# A nanobody against the strands of Prp

The surface this nanobody covers is a stretch of β-strands, with adjoining loops and a short helical segment, on the ribosomal processing cysteine protease Prp from Bacillales. It mixes aromatic and aliphatic side chains with glutamates and lysines. All structures and effects on binding here are computed rather than measured, so any of them may be mistaken.

Target sequence: MIQVNIKWKNEQIAAFTMSGHADFAENGRDLVCAGASSIVFGMIGALEDMEGVPPIFEEEPGYLFYTVPEEFVTNGNVQILLNGMVNQLRSLAYSYPDHIKINSK

Starting nanobody: EVQLLESGGGEVQPGGSLRLSCAASGFTLSSYIMSWYRQAPGKQREWVSHILRSGRTGYAESVKGRFTISRDNAKNTLYLQMSSLRAEDTAVYYCARIDPDSDPYDDVWGQGTLVTVKP

Numbering runs sequentially along each chain and follows no antibody scheme. Prp residues are always marked as the target's; all others belong to the binder. Each candidate is built on, and compared with, the best design so far, called the template.

## The binding loops across the target's strands

All three binding loops reach Prp in the starting model. In CDR1, I33 rests against target E58 and F65. CDR2 follows target I56 to E58, while CDR3 extends from target K7 and F65 toward target V68 to V73. Framework W47 meets target P54.

Candidate 1 combines I33V, H50D and R53F, and ranks far worse. Valine shortens the side chain against target E58 and F65, aspartate puts a charge beside target I56, and phenylalanine cannot keep R53's salt bridge to target E58. The model finds no reliable pose, and any of these changes could be responsible.

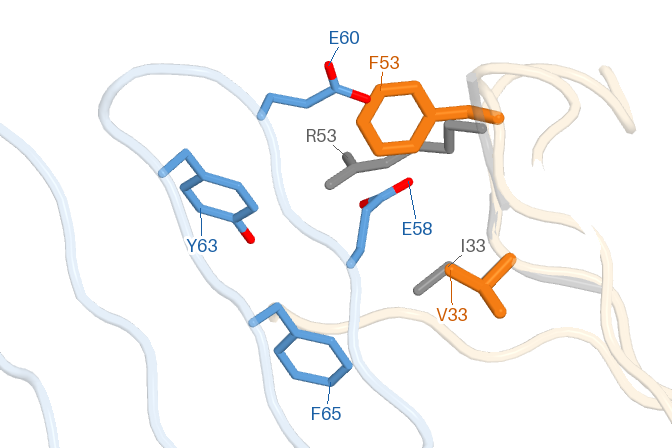
R53F and I33V are laid onto the earlier pose near target E58, E60, Y63 and F65, with old side chains gray, new ones orange and target residues blue. Throughout, dashed lines are the polar contacts of just the one model drawn; the description keeps to bonds found in a majority of the models.

With L52H, R53L and P104L, candidate 2 is much less likely to bind, by the model. In the template, L52 lies against target F57 and E58, R53 pairs with that glutamate, and P104 meets target K7 and A14. Both loops change together, and no dependable complex emerges to separate their effects.

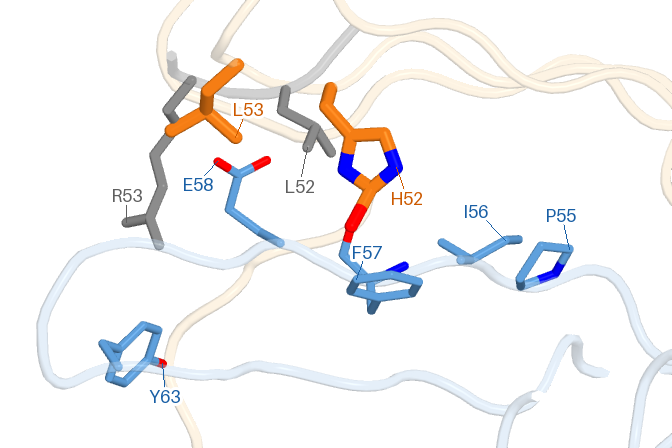
L52H and R53L are shown with target P55, I56, F57, E58 and Y63.

Candidate 3 carries L52Y, P100Y and Y105N, and predicted binding is far weaker. Its placement is uncertain, leaving only the old contacts as clues. Tyrosines add bulk where L52 meets target F57 and P100 meets target F65, while asparagine is probably too small to fill Y105's site among target K9, A14, V68, P69, E70 and V73.

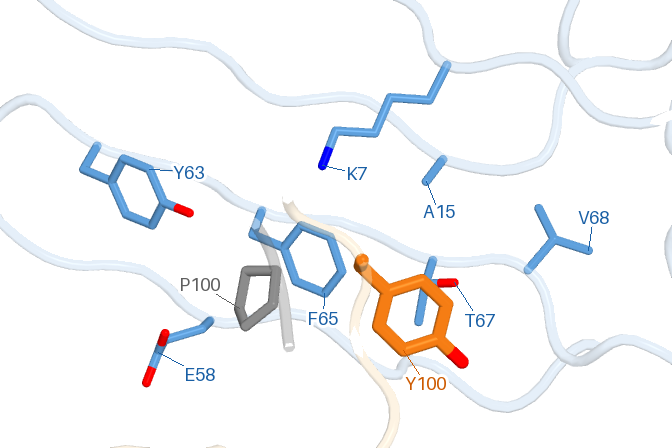
P100Y is overlaid on the earlier pose among target residues including K7, Y63 and F65.

I33H, S54R and D101G, in candidate 4, are predicted to impair binding severely. A polar ring replaces I33's hydrocarbon against target F65, whereas S54 and D101 only graze target E58 and K7, respectively. Glycine may also loosen CDR3, but without a credible pose the cause stays open.

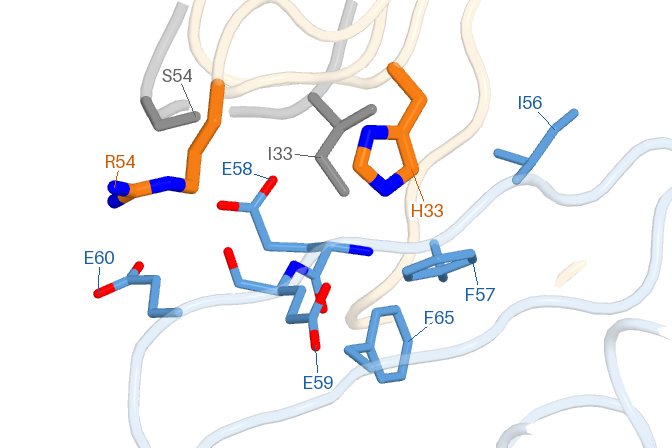
I33H and S54R appear beside target I56 to E60 and F65.

Candidate 5, D106L alone, ranks worse. D106 has no lasting contact with Prp, yet the leucine variant cannot be placed with confidence. Direct contacts do not explain this result.

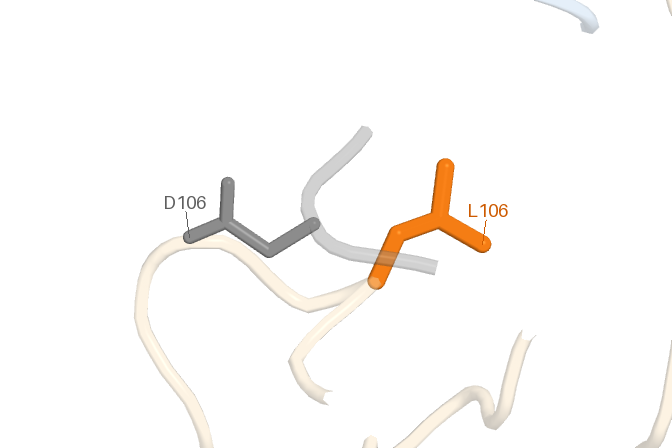
D106L is shown with no target residue close enough to draw.

In candidate 6, L52Y, S54G and Y105F are together predicted to be very harmful. Phenylalanine lacks the hydroxyl with which Y105 can hydrogen-bond to the backbone of target V68, and CDR2 gains both bulk and flexibility near target E58. The pose is unresolved, as is each substitution's share.

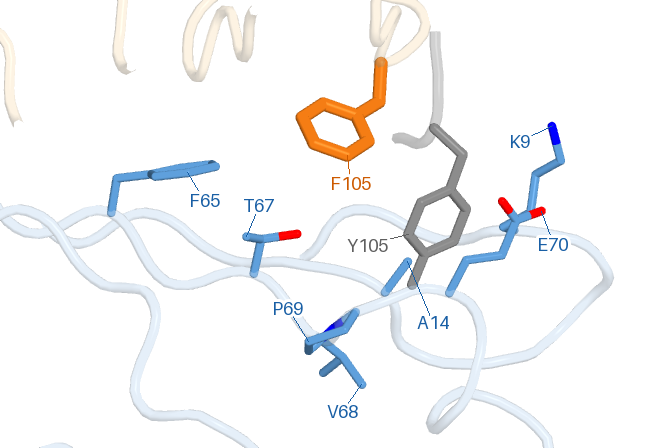
Y105F is laid onto the earlier pose near target K9, A14, F65 and T67 to E70.

Candidate 7 brings R53Y, P100L and Y105K, and ranks far below the template. It gives up the positive charge facing target E58, the proline ring against target F65 and the aromatic ring beside target P69. The model offers no trustworthy arrangement in their place.

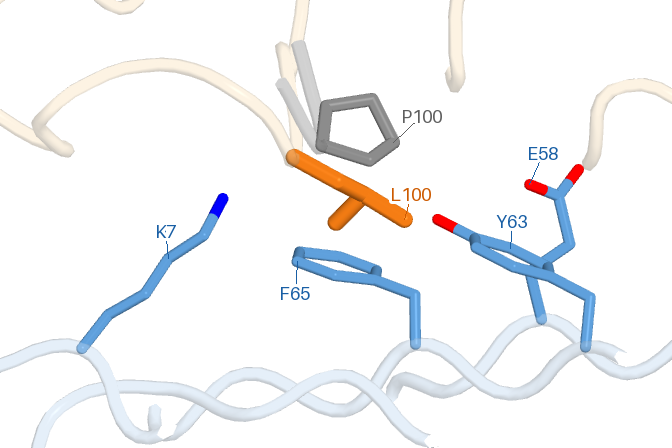
P100L is superimposed on the earlier pose with target K7, E58, Y63 and F65.

## Side chains facing target F57, E58 and F65

Candidate 8, L52K, is predicted to be harmless, ranking about level with the template, which stays unchanged. Leucine's packing against target F57 and E58 gives way to a hydrogen bond from lysine to the backbone of target F57, and R53 gains a salt bridge to target E60. The polar gains may roughly offset the lost packing.

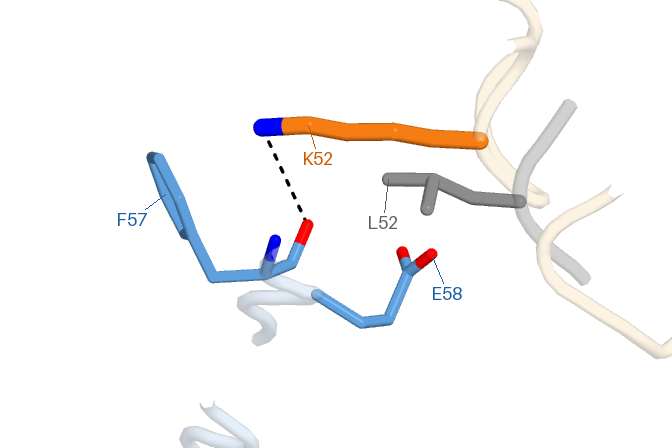
L52K is shown beside target F57 and E58.

P100G makes candidate 9 far less likely to bind, by the model. P100 leans on target F65 and forms a backbone hydrogen bond with target K7; with glycine, no convincing pose remains. Proline restricts the backbone and glycine frees it, so the loop plausibly loses both a contact surface and its shape.

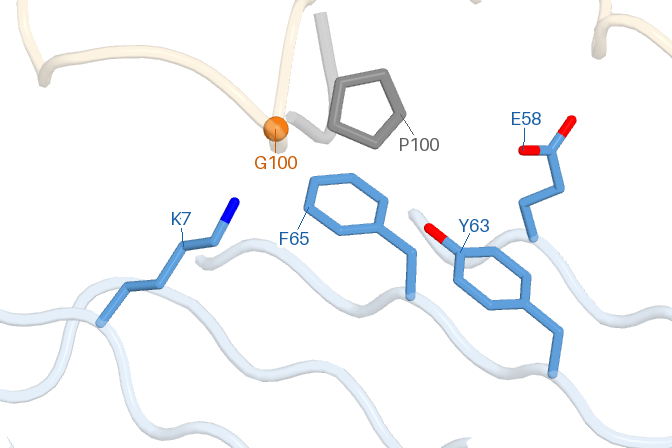
P100G is laid onto the earlier pose beside target K7, E58, Y63 and F65.

Candidate 10, L52T, is predicted to improve binding and becomes the template. Threonine only brushes target F57 and E58, where leucine sits snugly, but R56 now settles against target F57. A shorter side chain may give its neighbour room to approach, a reminder to look beyond the substituted residue.

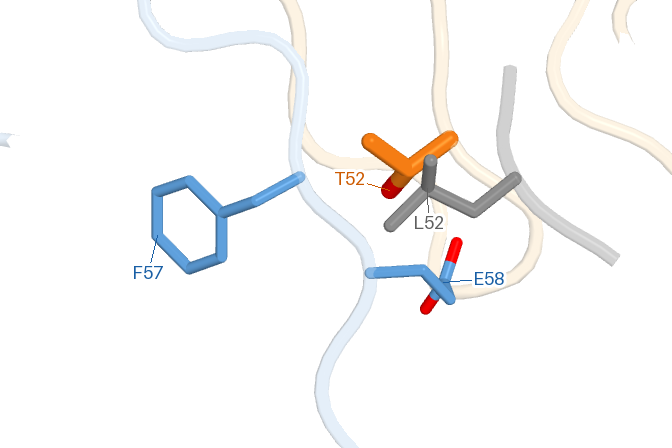
L52T is shown with target F57 and E58.

Candidate 11 adds R53G, I98N and S102P, and ranks far better, so all three join L52T in the template. Glycine keeps the backbone hydrogen bond to target E58 while surrendering arginine's salt bridges to target E58 and E60. N98 retains isoleucine's contact with target F65 and also reaches target T67. P102 loses serine's backbone hydrogen bond to target K7 and has no steady partner.

Elsewhere, I33 gains contact with target F57, and framework Y37 and Q44 meet target P69 and E71, respectively. R56 no longer lies against target F57, and P104 leaves target K7 and A14. Glycine and proline may reshape the loops so that the framework sits closer, though no single substitution can take the credit.

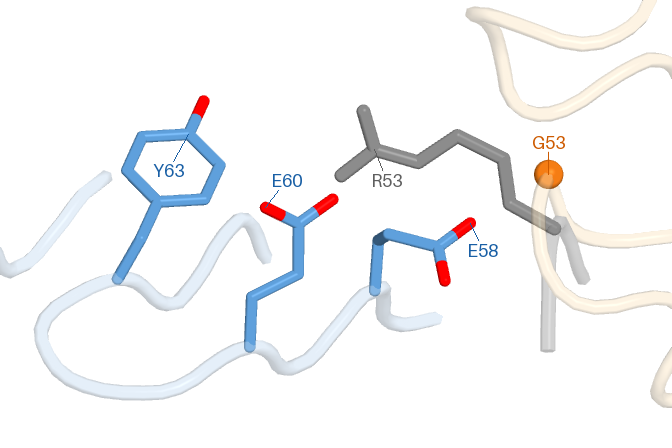
R53G appears with target E58, E60 and Y63.

## CDR3 along target K7 and W8

Predicted binding is much weaker for candidate 12, D99L. Aspartate only skims target F65, and its replacement makes a backbone hydrogen bond to target K7, which also gains a salt bridge with D107. However, P100 loses its bond to that lysine, and Y105 loses both its contact there and its backbone pairing with target W8. The new bonds seem poor compensation for the template's loop arrangement.

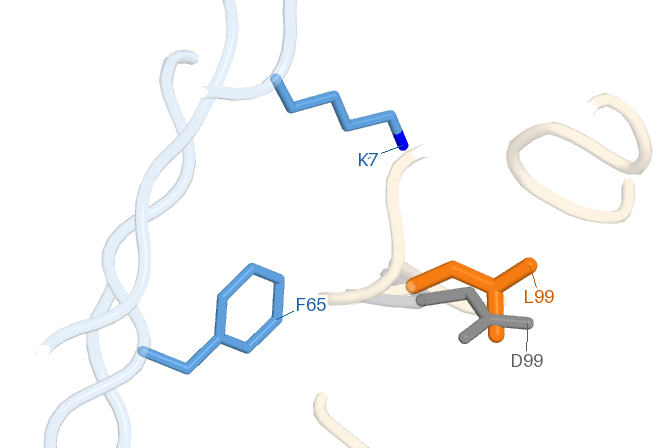
D99L is shown near target K7 and F65.

Candidate 13 combines S54R, N98M and P100E, and ranks far worse. R54 keeps the backbone bond to target E58 but trades serine's other hydrogen bond there for one to the backbone of target E59. M98 and E100 preserve their predecessors' contacts, and E100 adds a hydrogen bond to target Y63. Y37 parts from target P69, but the contacts hardly explain so large a drop.

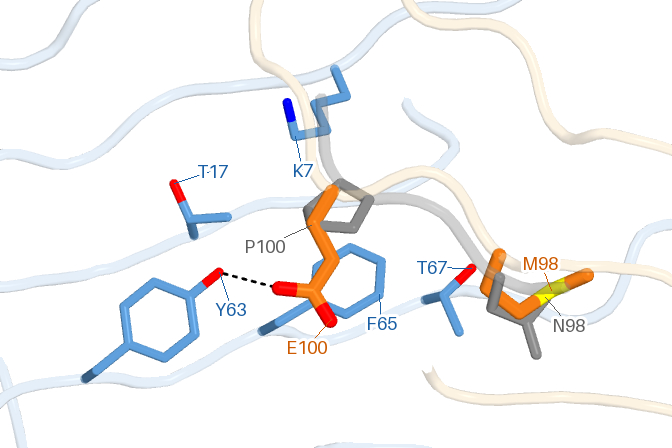
P100E and N98M are shown among target K7, T17, Y63, F65 and T67.

Y105I, in candidate 14, is predicted to be harmful. In this template Y105 nestles among target K7, A14, A15 and F65, hydrogen-bonds to target T67 and pairs backbones with target W8. Isoleucine merely grazes target K7. D99 and D107 engage that lysine as P100 lets go, and Y37 leaves target P69, suggesting that tyrosine helps position the whole loop.

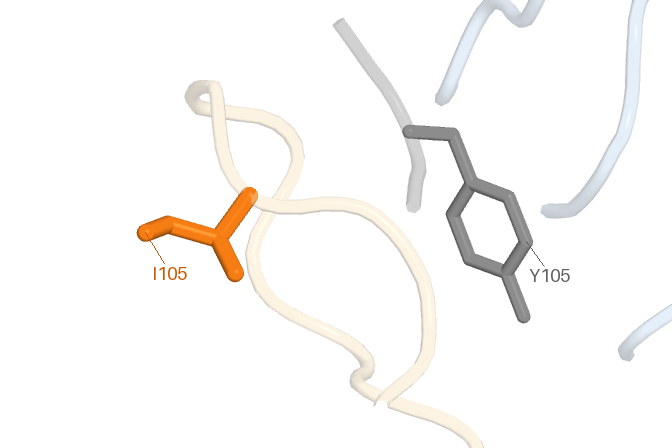
Y105I is shown with the old binder laid onto the new pose and no target residue near enough to draw.

## CDR2 and the rim of CDR3

Candidate 15, with G53R, N98I and P104D, is much less likely to bind, by the model. It restores the starting residues facing target E58 and F65, and puts a charge where P104 lightly touches target W8. No reliable pose results, and because P104D accompanies the reversions, their own cost is unknown.

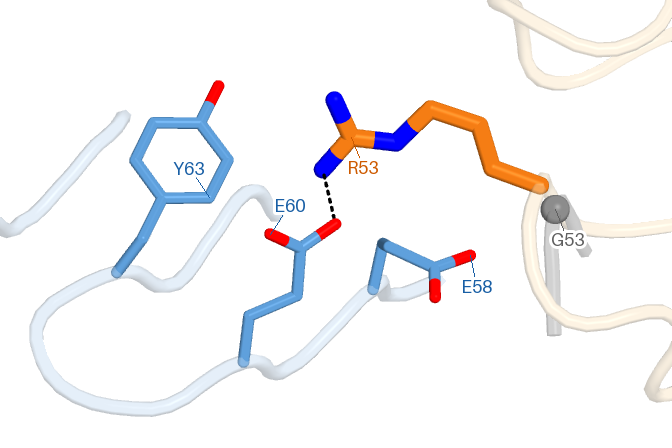
G53R is shown beside target E58, E60 and Y63.

For candidate 16, T52R is predicted to impair binding greatly. Threonine makes only glancing contact with target F57 and E58, and the arginine variant has no well-defined placement. Crowding may outweigh any attraction to the glutamate. Lysine is tolerated here in the starting design, so any such size limit may depend on the surrounding loops.

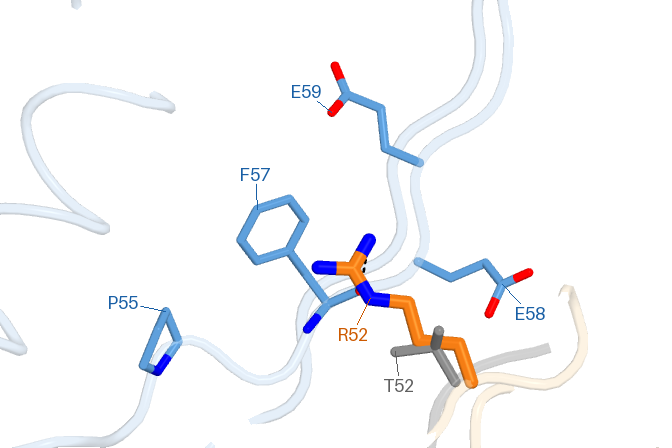
T52R appears with target P55, F57, E58 and E59.

Candidate 17 carries H50V, D99V and D103Y, and ranks far worse. H50 rests on target I56, while D99 and D103 scarcely reach target F65 and K105, respectively. Losing the histidine ring or the loop's acidic groups could each matter, but the modelled complex is too uncertain to tell.

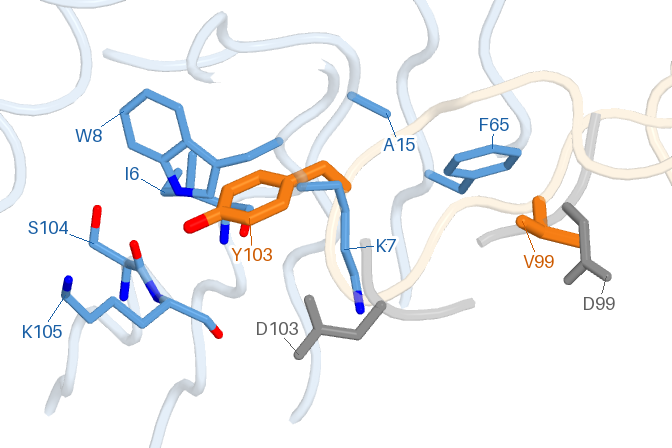
D103Y and D99V are laid onto the earlier pose near target residues including K7, W8, F65 and K105.

With D106N, candidate 18 has far weaker predicted binding. Neither residue holds a steady contact with Prp. Nevertheless, P100 and Y105 lose their backbone bonds to target K7 and W8, Y37 leaves target P69, and P102 moves against target K7. Together with D106L, this suggests that aspartate supports the loop's shape indirectly, perhaps through its charge.

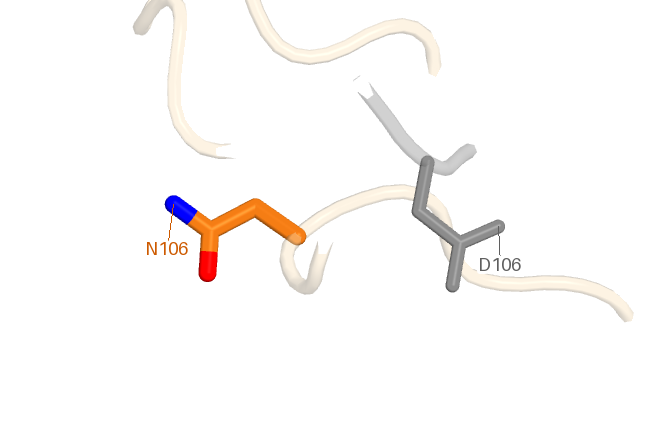
D106N is shown with the old binder laid onto the new pose and no target residue within drawing range.

Candidate 19, H50L, is predicted to be very harmful. Leucine meets target P55 instead of histidine's partner, target I56, and the binder shifts. W47 gains target P55 and T52 hydrogen-bonds to target E58, but I33, Y37 and Q44 lose target E58, P69 and E71, respectively. Histidine's flat, polar ring may help set how the nanobody sits.

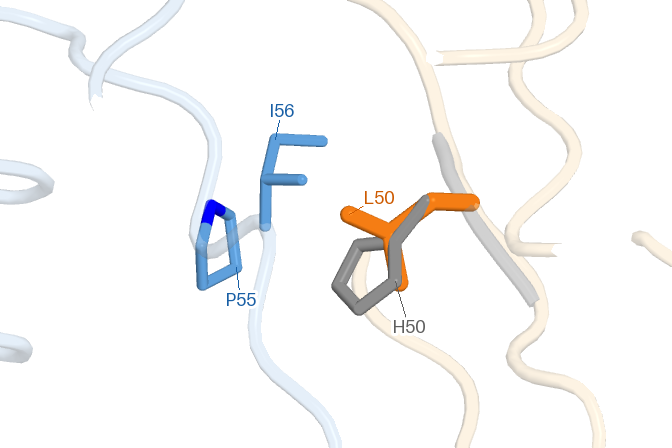
H50L is shown by target P55 and I56, with the old binder laid onto the new pose.

## The whole interface

The best design is candidate 11, which carries L52T, R53G, I98N and S102P and ranks far better than the start.

Final nanobody: EVQLLESGGGEVQPGGSLRLSCAASGFTLSSYIMSWYRQAPGKQREWVSHITGSGRTGYAESVKGRFTISRDNAKNTLYLQMSSLRAEDTAVYYCARNDPDPDPYDDVWGQGTLVTVKP

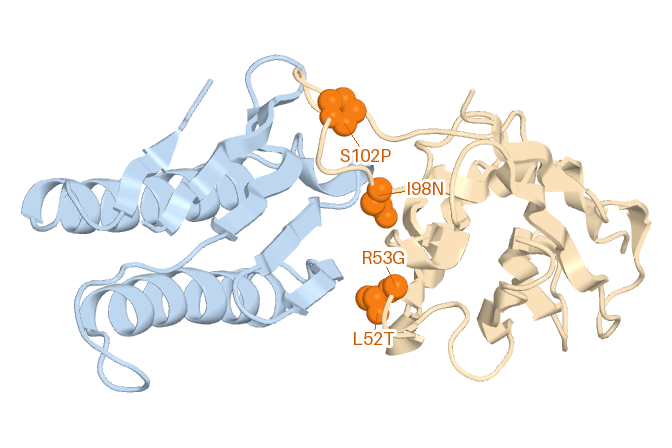
The final complex shows the target in pale blue and the binder in pale orange, with side chains that differ from the start as orange spheres.

The predictions favor a binder that covers target F65 with aliphatic I33, compact N98, rigid P100 and aromatic Y105, while P100 and Y105 secure CDR3 through backbone bonds to target K7 and W8. Along target I56 to E58, they favor histidine at 50 and small residues at 52 to 54, with G53 and S54 hydrogen-bonding to target E58 and R56 to the backbone of target F57. G53, N98 and P102 are supported only as a set.

The framework completes the modelled interface around target P69 to E71, through aromatic Y37, W47 and W109, polar Q44, and a salt bridge from R45 to target E70. On this template, the predictions argue against arginine at 52, leucine at 50 or 99, and isoleucine at 105. They also favor keeping proline at 100 and aspartate at 106, even though that aspartate has no steady contact with Prp.